The target is a short-chain dehydrogenase from Oppiella nova.

Target sequence: MYSMSKTALDMFTKCVALELGPKGIRANVVNPGPVKTEFIEIYRNVTKAKSDELYEEGAKRCPIGRVGEPLDVSKAVLYLTSDDASFVTGSNFVVDGGAQYV

Starting nanobody, numbered sequentially along the chain: QVQLVESGGGLVQAGGTLKLSCAASGSDDLPAEMAWYRQAPGKQRELVASIIFDILLLYADSVKGRFTISKDNAENTLYLRMNSLKPEDTAVYYCKAVYPEDDEFVHYWGQGTQVTVSS

Folding the sequences together gives this model.
């Protein structure tokens, strides 16, 4: 599932971008932040009500004011694969609402 | 490969305050979870507080309102500020970090730091 560290994937992506750029091929990685799922209920054996409370409190800590949704990540993928991102290659595109800085 | 080193333990009177630190090294990745556990003499190790995915803060009921977990990702350091300490908080406190590695989550533990709260 996680077959490679994020740092290793980032470095691999940069190597691919350098090699394939002259052929018109771009390579980028999307680095998503927290998304609300059932994981916490299972991992920490807490009720859904407690999980909802944790995510609500967590959203307040997030600079954007909410946790991410799958659509937030999908939009980044769509942009990076589109012609609008034609000058973007080798990037580590963070989509985390600022969570890692809190 | 990941190493966790706790500090900040010691002897304090009931009602006092301590701040524990846990310095993480050996990985450039951010952990999926960092947590404090404790083990009192004759008892099983128990969760005290955890930060999951940087923003989900979970506390044991016995410490809620008195303890505050926090983390500095730039310094790769986990903290536990313990206020209003009670004799029942006496324990060895362990830092734990969980990293996603090789299609699984790998758990790393520190060696622990002793906290003793006198009445």
């Amino acid at each position: 599932m996680y077959s490679m560290s994020k740092t290793a994937l980032d470095m691999f992506t940069k190597c691919v971008a350098l090699e394939l750029g002259p052929k018109g091929i771009r390579a980028n990685v999307v680095n998503p932040g927290p998304v609300k799922t059932e994981f916490i209920e299972i991992y920490r054996n807490v009720t859904k009500a407690k999980s909802d409370e944790l995510y609500e409190e967590g959203a307040k800590r997030c600079p954007i004011g909410r946790v991410g949704e799958p659509l937030d990540v999908s939009k980044a993928v769509l942009y990076l694969t589109s012609d609008d991102a034609s000058f973007v290659t080798g990037s580590n595109f963070v989509v985390d609402g600022g969570a890692q800085y809190v | 490969q990941v190493q966790l080193v706790e500090s900040g333990g010691g002897l304090v009177q009931a009602g006092g305050t301590l701040k524990l630190s846990c310095a993480a090294s050996g990985s450039d990745d951010l952990p999926a979870e960092m947590a404090w556990y404790r083990q009192a003499p004759g008892k099983q190790r128990e969760l005290v507080a955890s930060i999951i995915f940087d923003i989900l803060l979970l506390y044991a009921d016995s410490v809620k309102g008195r303890f505050t977990i926090s983390k500095d990702n730039a310094e790769n350091t986990l903290y536990l500020r313990m206020n209003s300490l009670k004799p029942e908080d006496t324990a060895v406190y362990y830092c734990k970090a969980v990293y996603p590695e090789d299609d699984e989550f790998v758990h790393y533990w520190g060696q622990g730091t002793q906290v003793t709260v006198s009445s």

All structures and binding effects here are model predictions, so experiments might show something different.

The first candidate combines E33K, I55Y and P100M, and it underperforms the starting design in silico by a wide margin. The binder's Glu33, in CDR1, forms a salt bridge with target Arg44 and a hydrogen bond with Tyr43. Its Ile55, in CDR2, lies against target Pro34, Gly58 and Ala99, while Pro100 in CDR3 has no stable partner. The mutant cannot be placed reliably on the target. Charge repulsion from the lysine and crowding by the tyrosine are both plausible causes.

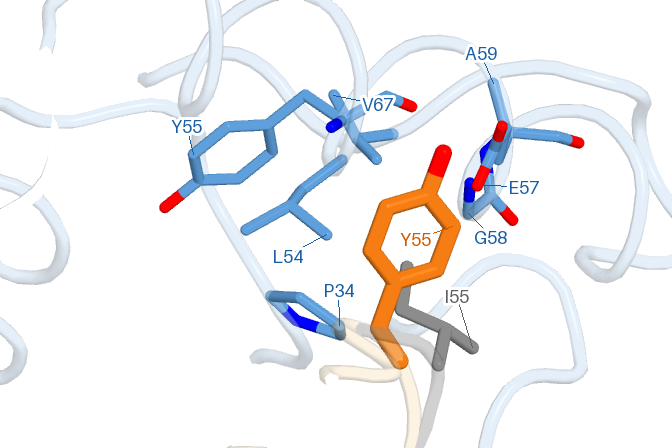
I55Y near target Pro34, Tyr55 and Gly58, with the old side chain gray, the new one orange and target residues blue. In every panel, a dashed line is a polar contact in that particular model; the description keeps to bonds found in a majority of the models.

D102I, in CDR3, outperforms the starting design in silico and becomes the incumbent. The aspartate only grazes target Tyr2 and Ser3, whereas isoleucine settles against Met4 and Leu9 and makes a backbone-to-backbone hydrogen bond with Met4. Nearby, the binder's Pro100 reaches target Lys6, and its Glu101 gains a hydrogen bond to target Ser3. A nonpolar side chain probably suits this greasy patch and helps seat the surrounding loop.

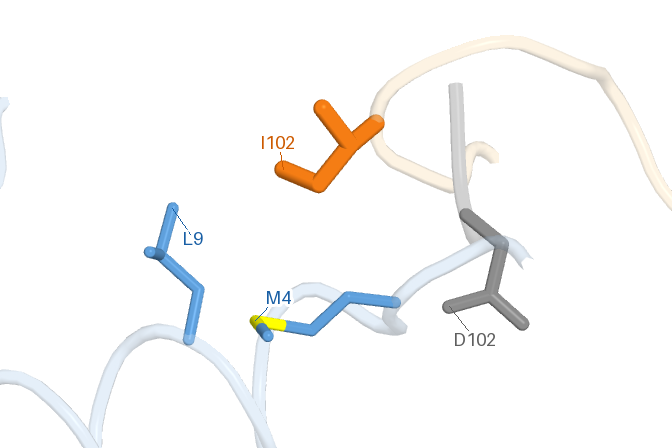
D102I beside target Met4 and Leu9.

Pairing L30V with E33W gives a candidate that falls far below the incumbent in silico. In the incumbent's CDR1, Leu30 rests on target Gln100 and Glu33 engages target Tyr43 and Arg44. No dependable bound structure emerges for the mutant. Tryptophan is bulky and cannot form a salt bridge, which may explain the drop, although the shorter valine could contribute.

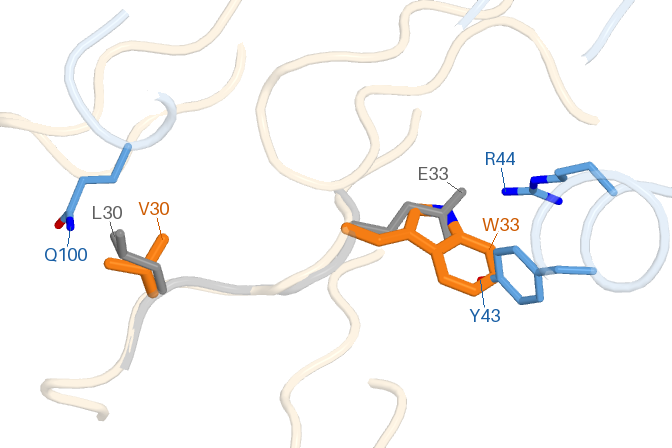
E33W and L30V with target Tyr43, Arg44 and Gln100.

D54Y, P100L and F105L together outperform the incumbent in silico, and all three are carried forward. The binder's Tyr54, in CDR2, meets target Ala99 and Gln100 as the aspartate did, but offers a broad, uncharged ring that may be easier to bury. In CDR3, Leu100 has a lighter touch on target Lys6 than proline had, and position 105 shifts from target Phe39 to Tyr43. The gain cannot be assigned to any one mutation.

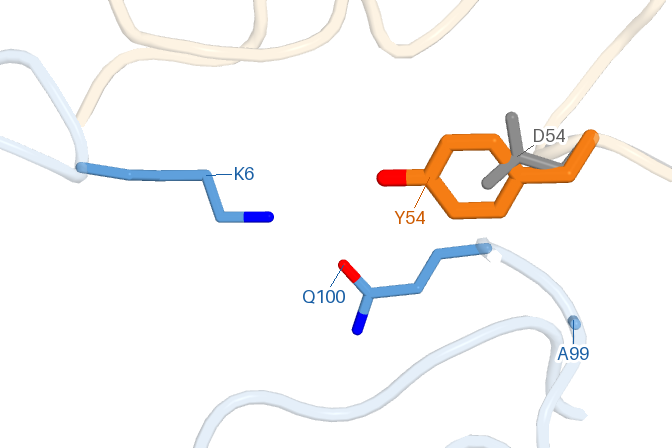
D54Y alongside target Lys6, Ala99 and Gln100.

With A35R, I55N and E104H, the next candidate underperforms heavily in silico. The incumbent's Ile55 nestles among target Pro34, Gly58, Arg61 and Ala99, with a backbone hydrogen bond to Arg61. Its Ala35 sits at the edge of target Arg44, and its Glu104 leans on target Ser3. The mutant's placement is too uncertain to show new contacts. Asparagine may be too polar for the pocket, and the added arginine may repel target Arg44.

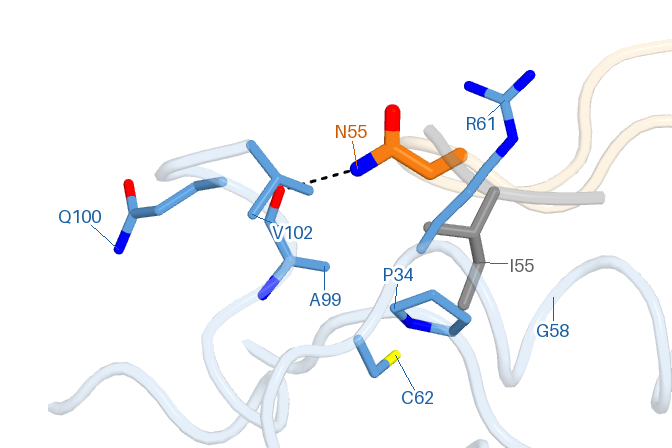
I55N among target Pro34, Gly58, Arg61 and Ala99.

E33F with E101H greatly underperforms the incumbent in silico. Phenylalanine cannot reproduce Glu33's polar bonds to target Tyr43 and Arg44, and histidine replaces a glutamate that hydrogen-bonds to target Ser3 and lies along Met4 and Ser5. No convincing complex is predicted. Lysine, tryptophan and phenylalanine at binder position 33 have now all accompanied large losses, which suggests that the glutamate matters, though none was tested alone.

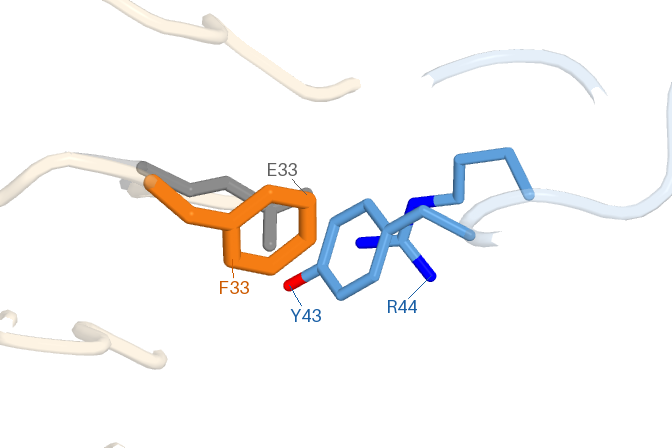
E33F facing target Tyr43 and Arg44.

L57Q, in CDR2, performs about level with the incumbent in silico and is not kept. Leucine lies against target Arg61, and glutamine preserves that contact while adding a hydrogen bond. An extra hydrogen bond need not be a net gain, perhaps because both partners give up bonds to water to make it.

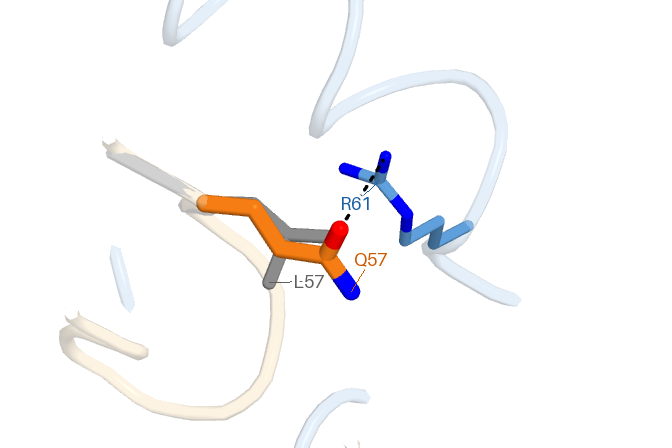
L57Q next to target Arg61.

The candidate carrying L30G, Y54D and I102D underperforms in silico by a large margin. The binder's Asp102 touches target Ser3 but loses the isoleucine's packing on Met4 and Leu9, along with the backbone hydrogen bond. Its Asp54 only skims target Ala99 and Val102, and Gly30 gives up a faint contact with target Gln100. The binder's Ile55 also loses packing against target Arg61 and Ala99. Putting charges back at two packing sites probably loosens both CDR2 and CDR3.

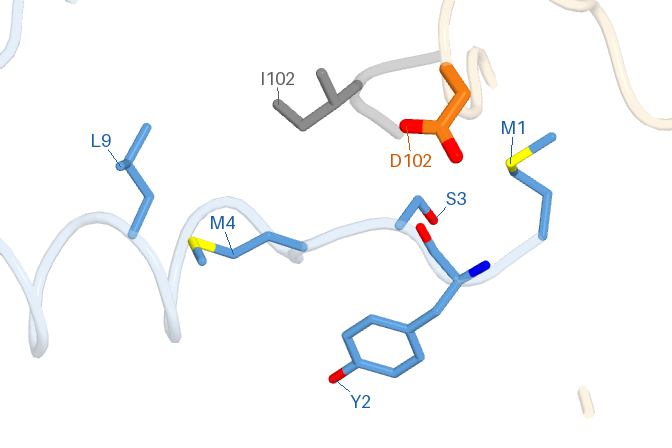
I102D with target Ser3, Met4 and Leu9.

D103N roughly matches the incumbent in silico, so the aspartate stays. This CDR3 residue just brushes target Ser3, and the asparagine instead hydrogen-bonds to the backbone of target Tyr2. Removing the charge and adding a bond have little net effect, which suggests a peripheral position.

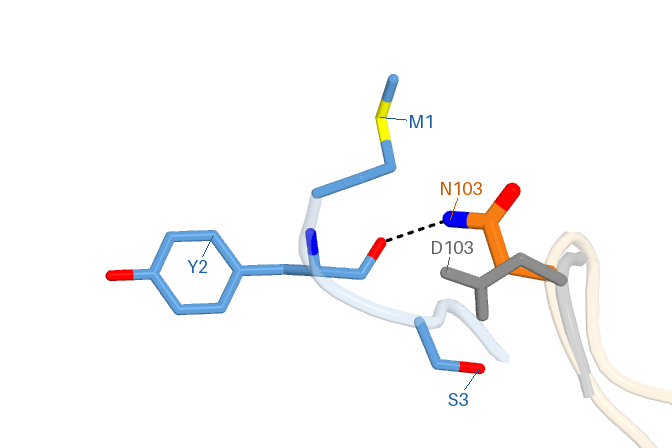
D103N near target Met1, Tyr2 and Ser3.

V98A and E101N, both in CDR3, yield a candidate that outperforms the incumbent in silico and replaces it. Local contacts change little: position 98 remains at the fringe of target Tyr43, and Asn101 keeps the hydrogen bond to target Ser3 and the packing on Met4 and Ser5. Target Tyr43, however, gains a hydrogen bond from the binder's Lys96 and packing from its His107, although Lys96 also nears the like charge of target Arg44. The smaller side chains may let the loop settle differently, but their contributions cannot be separated.

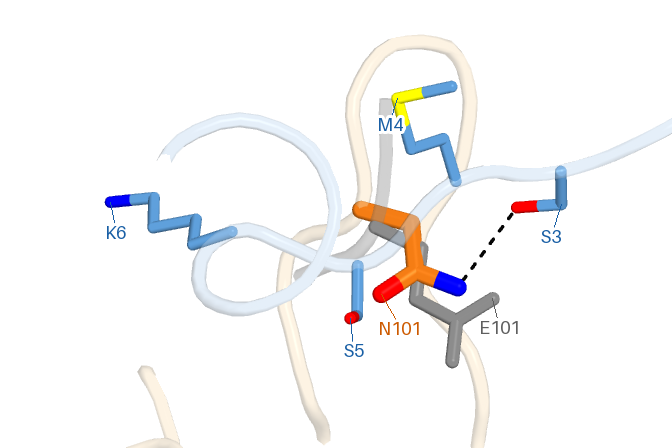
E101N along target Ser3, Met4, Ser5 and Lys6.

On its own, L105K underperforms the incumbent in silico. Lysine still lies against target Tyr43, as leucine does, but the binder's Lys96 and His107 lose their contacts with that ring. Another positive charge near binder Lys96 and target Arg44 may disturb this cluster. A mutation can keep its own contact and still cost its neighbors theirs.

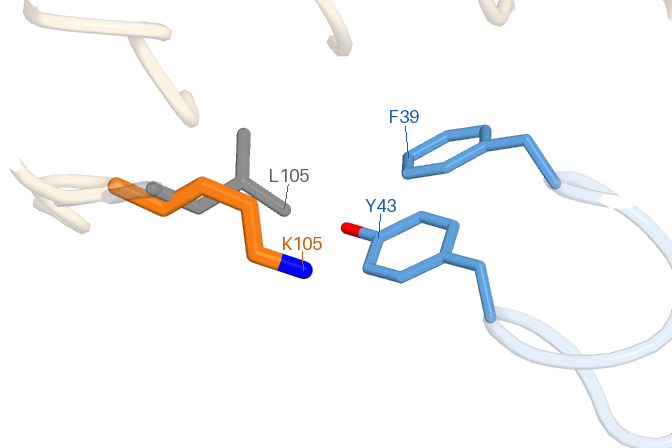
L105K beside target Phe39 and Tyr43.

In CDR2, the combination of I52L, F53L and L56A underperforms severely in silico. Position 52 extends its reach from target Ile40 to Tyr43 and Arg44 as well. Position 53 keeps target Phe39 but trades Pro34 for Ile40 and Tyr55, the target residues that binder Leu56 had covered, while Ala56 touches only target Leu54. Contacts remain plentiful, yet losing an aromatic ring and most of a leucine probably leaves this hydrophobic surface less well filled.

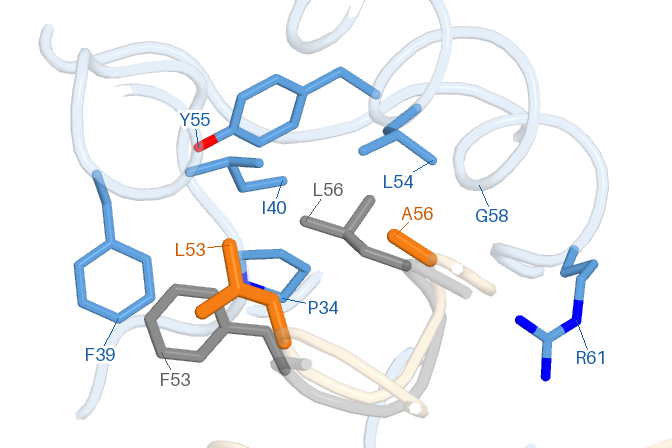
F53L and L56A against target Pro34, Phe39, Ile40, Leu54 and Tyr55.

Y54E plus L57N underperforms the incumbent in silico. The tyrosine's packing on target Ala99 and Gln100 dwindles to glancing contacts between glutamate and target Ala99 and Val102. Asparagine likewise scarcely reaches target Arg61, on which leucine rested. Since glutamine is tolerated at binder position 57, polarity there is an unlikely explanation by itself. Asparagine's shorter reach or the loss of the ring at position 54 fits better.

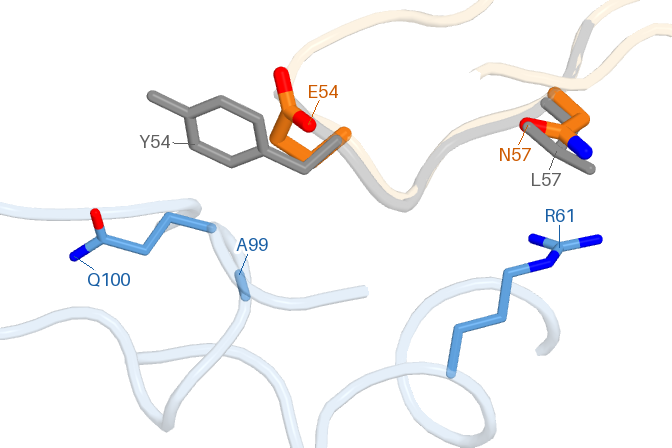
Y54E and L57N with target Arg61, Ala99 and Gln100.

The single mutation L58P leaves the candidate far behind the incumbent in silico. Leu58, in CDR2, lies against target Arg44 and Leu54, and with proline there the prediction finds no trustworthy binding arrangement. Proline both removes the leucine's reach and constrains the backbone, so the damage may extend to the shape of CDR2.

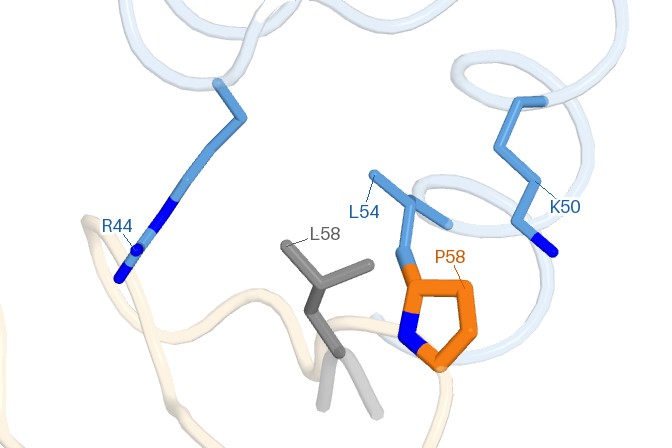
L58P near target Arg44, Lys50 and Leu54.

A candidate with S50K and V106L strongly underperforms in silico. The binder's Ser50 is only marginally in contact with target Arg44, as is its Val106 with target Ser3, and the mutant has no reliable docked position. Those faint contacts do not explain so large a loss. One possibility is that a long, positive lysine crowds and repels target Arg44.

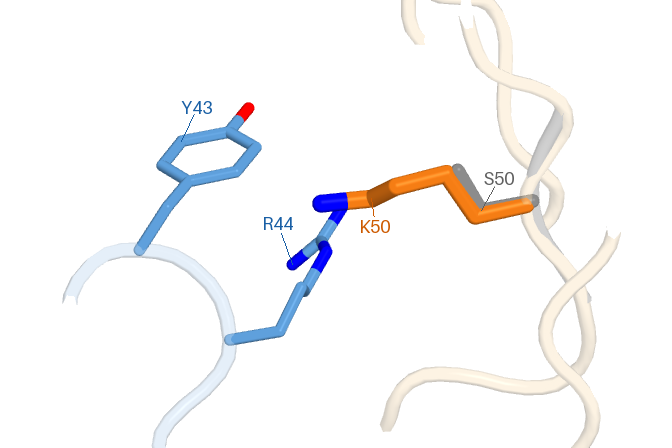
S50K opposite target Tyr43 and Arg44.

Introducing L30I and I52V makes the design underperform the incumbent in silico. Each position keeps its partner, with residue 30 still grazing target Gln100 and residue 52 still on target Ile40. Elsewhere, binder Ile55 loses target Cys62 and binder Leu56 loses target Ile40, while binder Asp29 gains a hydrogen bond to target Ser5. Even small changes of shape seem able to disturb the packing of CDR2.

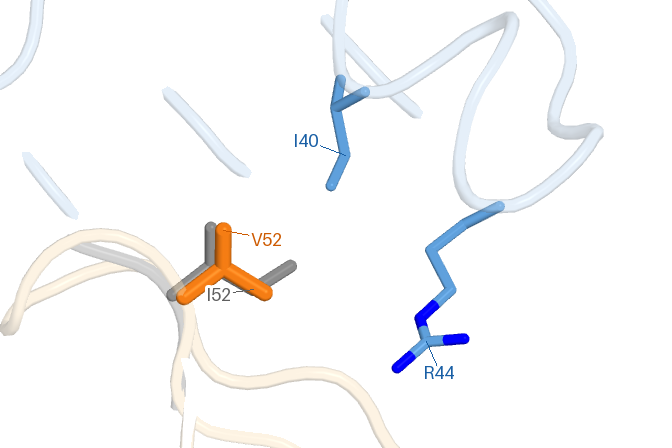
I52V beside target Ile40 and Arg44.

Y54D, L100P and N101E restore three starting residues, and the result underperforms the incumbent in silico. The binder's Asp54 makes only light contact where tyrosine packed on target Ala99 and Gln100. Its Glu101 lies along target Ser3, Met4 and Ser5 but here lacks the hydrogen bond to Ser3, while Pro100 regains packing on target Lys6. The loss is consistent with a preference for tyrosine at position 54, without isolating it.

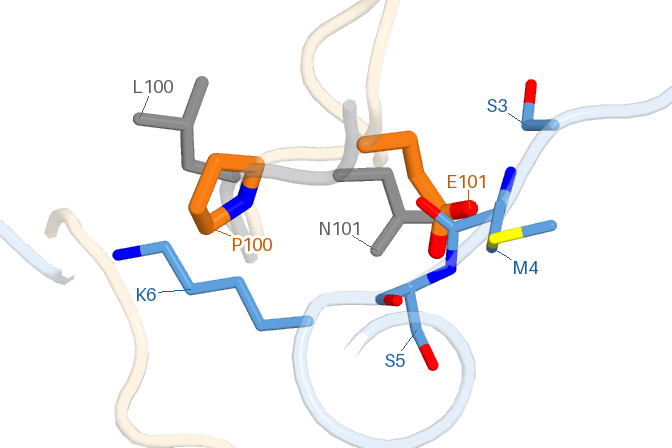
N101E and L100P along target Ser3, Met4, Ser5 and Lys6.

The best design overall carries D54Y, V98A, P100L, E101N, D102I and F105L. It far outperforms the starting nanobody in silico, and its interface is predicted with confidence.

Final sequence: QVQLVESGGGLVQAGGTLKLSCAASGSDDLPAEMAWYRQAPGKQRELVASIIFYILLLYADSVKGRFTISKDNAENTLYLRMNSLKPEDTAVYYCKAAYLNIDELVHYWGQGTQVTVSS

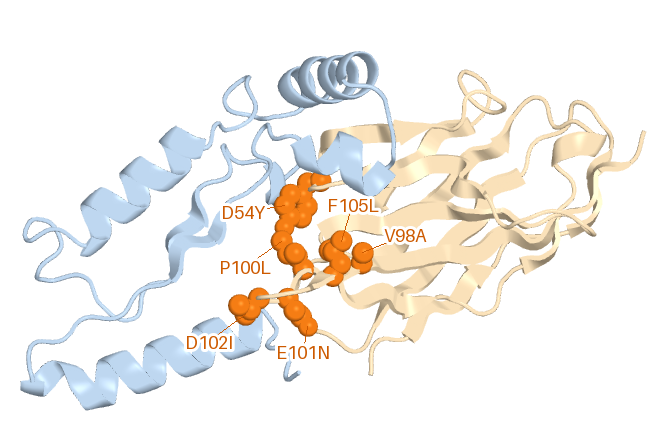
The whole final complex, with the target pale blue, the binder pale orange and side chains that differ from the start as orange spheres.

For this target, the predictions favor a CDR2 rich in large hydrophobic side chains. The binder's Ile52, Phe53 and Leu56 cover target Pro34, Phe39, Ile40 and Tyr55, and its Ile55 fills the pocket by target Gly58, Arg61 and Cys62. Binder Tyr54 lies on target Ala99 and Gln100, and binder Leu58 spans target Arg44 and Leu54. In CDR3, the clearest preference is for isoleucine over aspartate at position 102, against target Met4 and Leu9. Asn101, bonding to target Ser3, and Leu105, on target Tyr43, also belong to the favored design, though each arrived with other mutations.

Around target Tyr43 and Arg44, the predictions favor keeping the binder's acidic Glu33, supported by a hydrogen bond from framework Tyr37 to the arginine. Binder positions 57 and 103 tolerate glutamine and asparagine, respectively, without benefit. The changes to avoid are proline at 58 and lysine at 105 and, on the less direct evidence of combined mutations, replacement of Glu33 or Ile55, new positive charges near target Arg44, acidic residues at 54, and smaller side chains across the hydrophobic face of CDR2.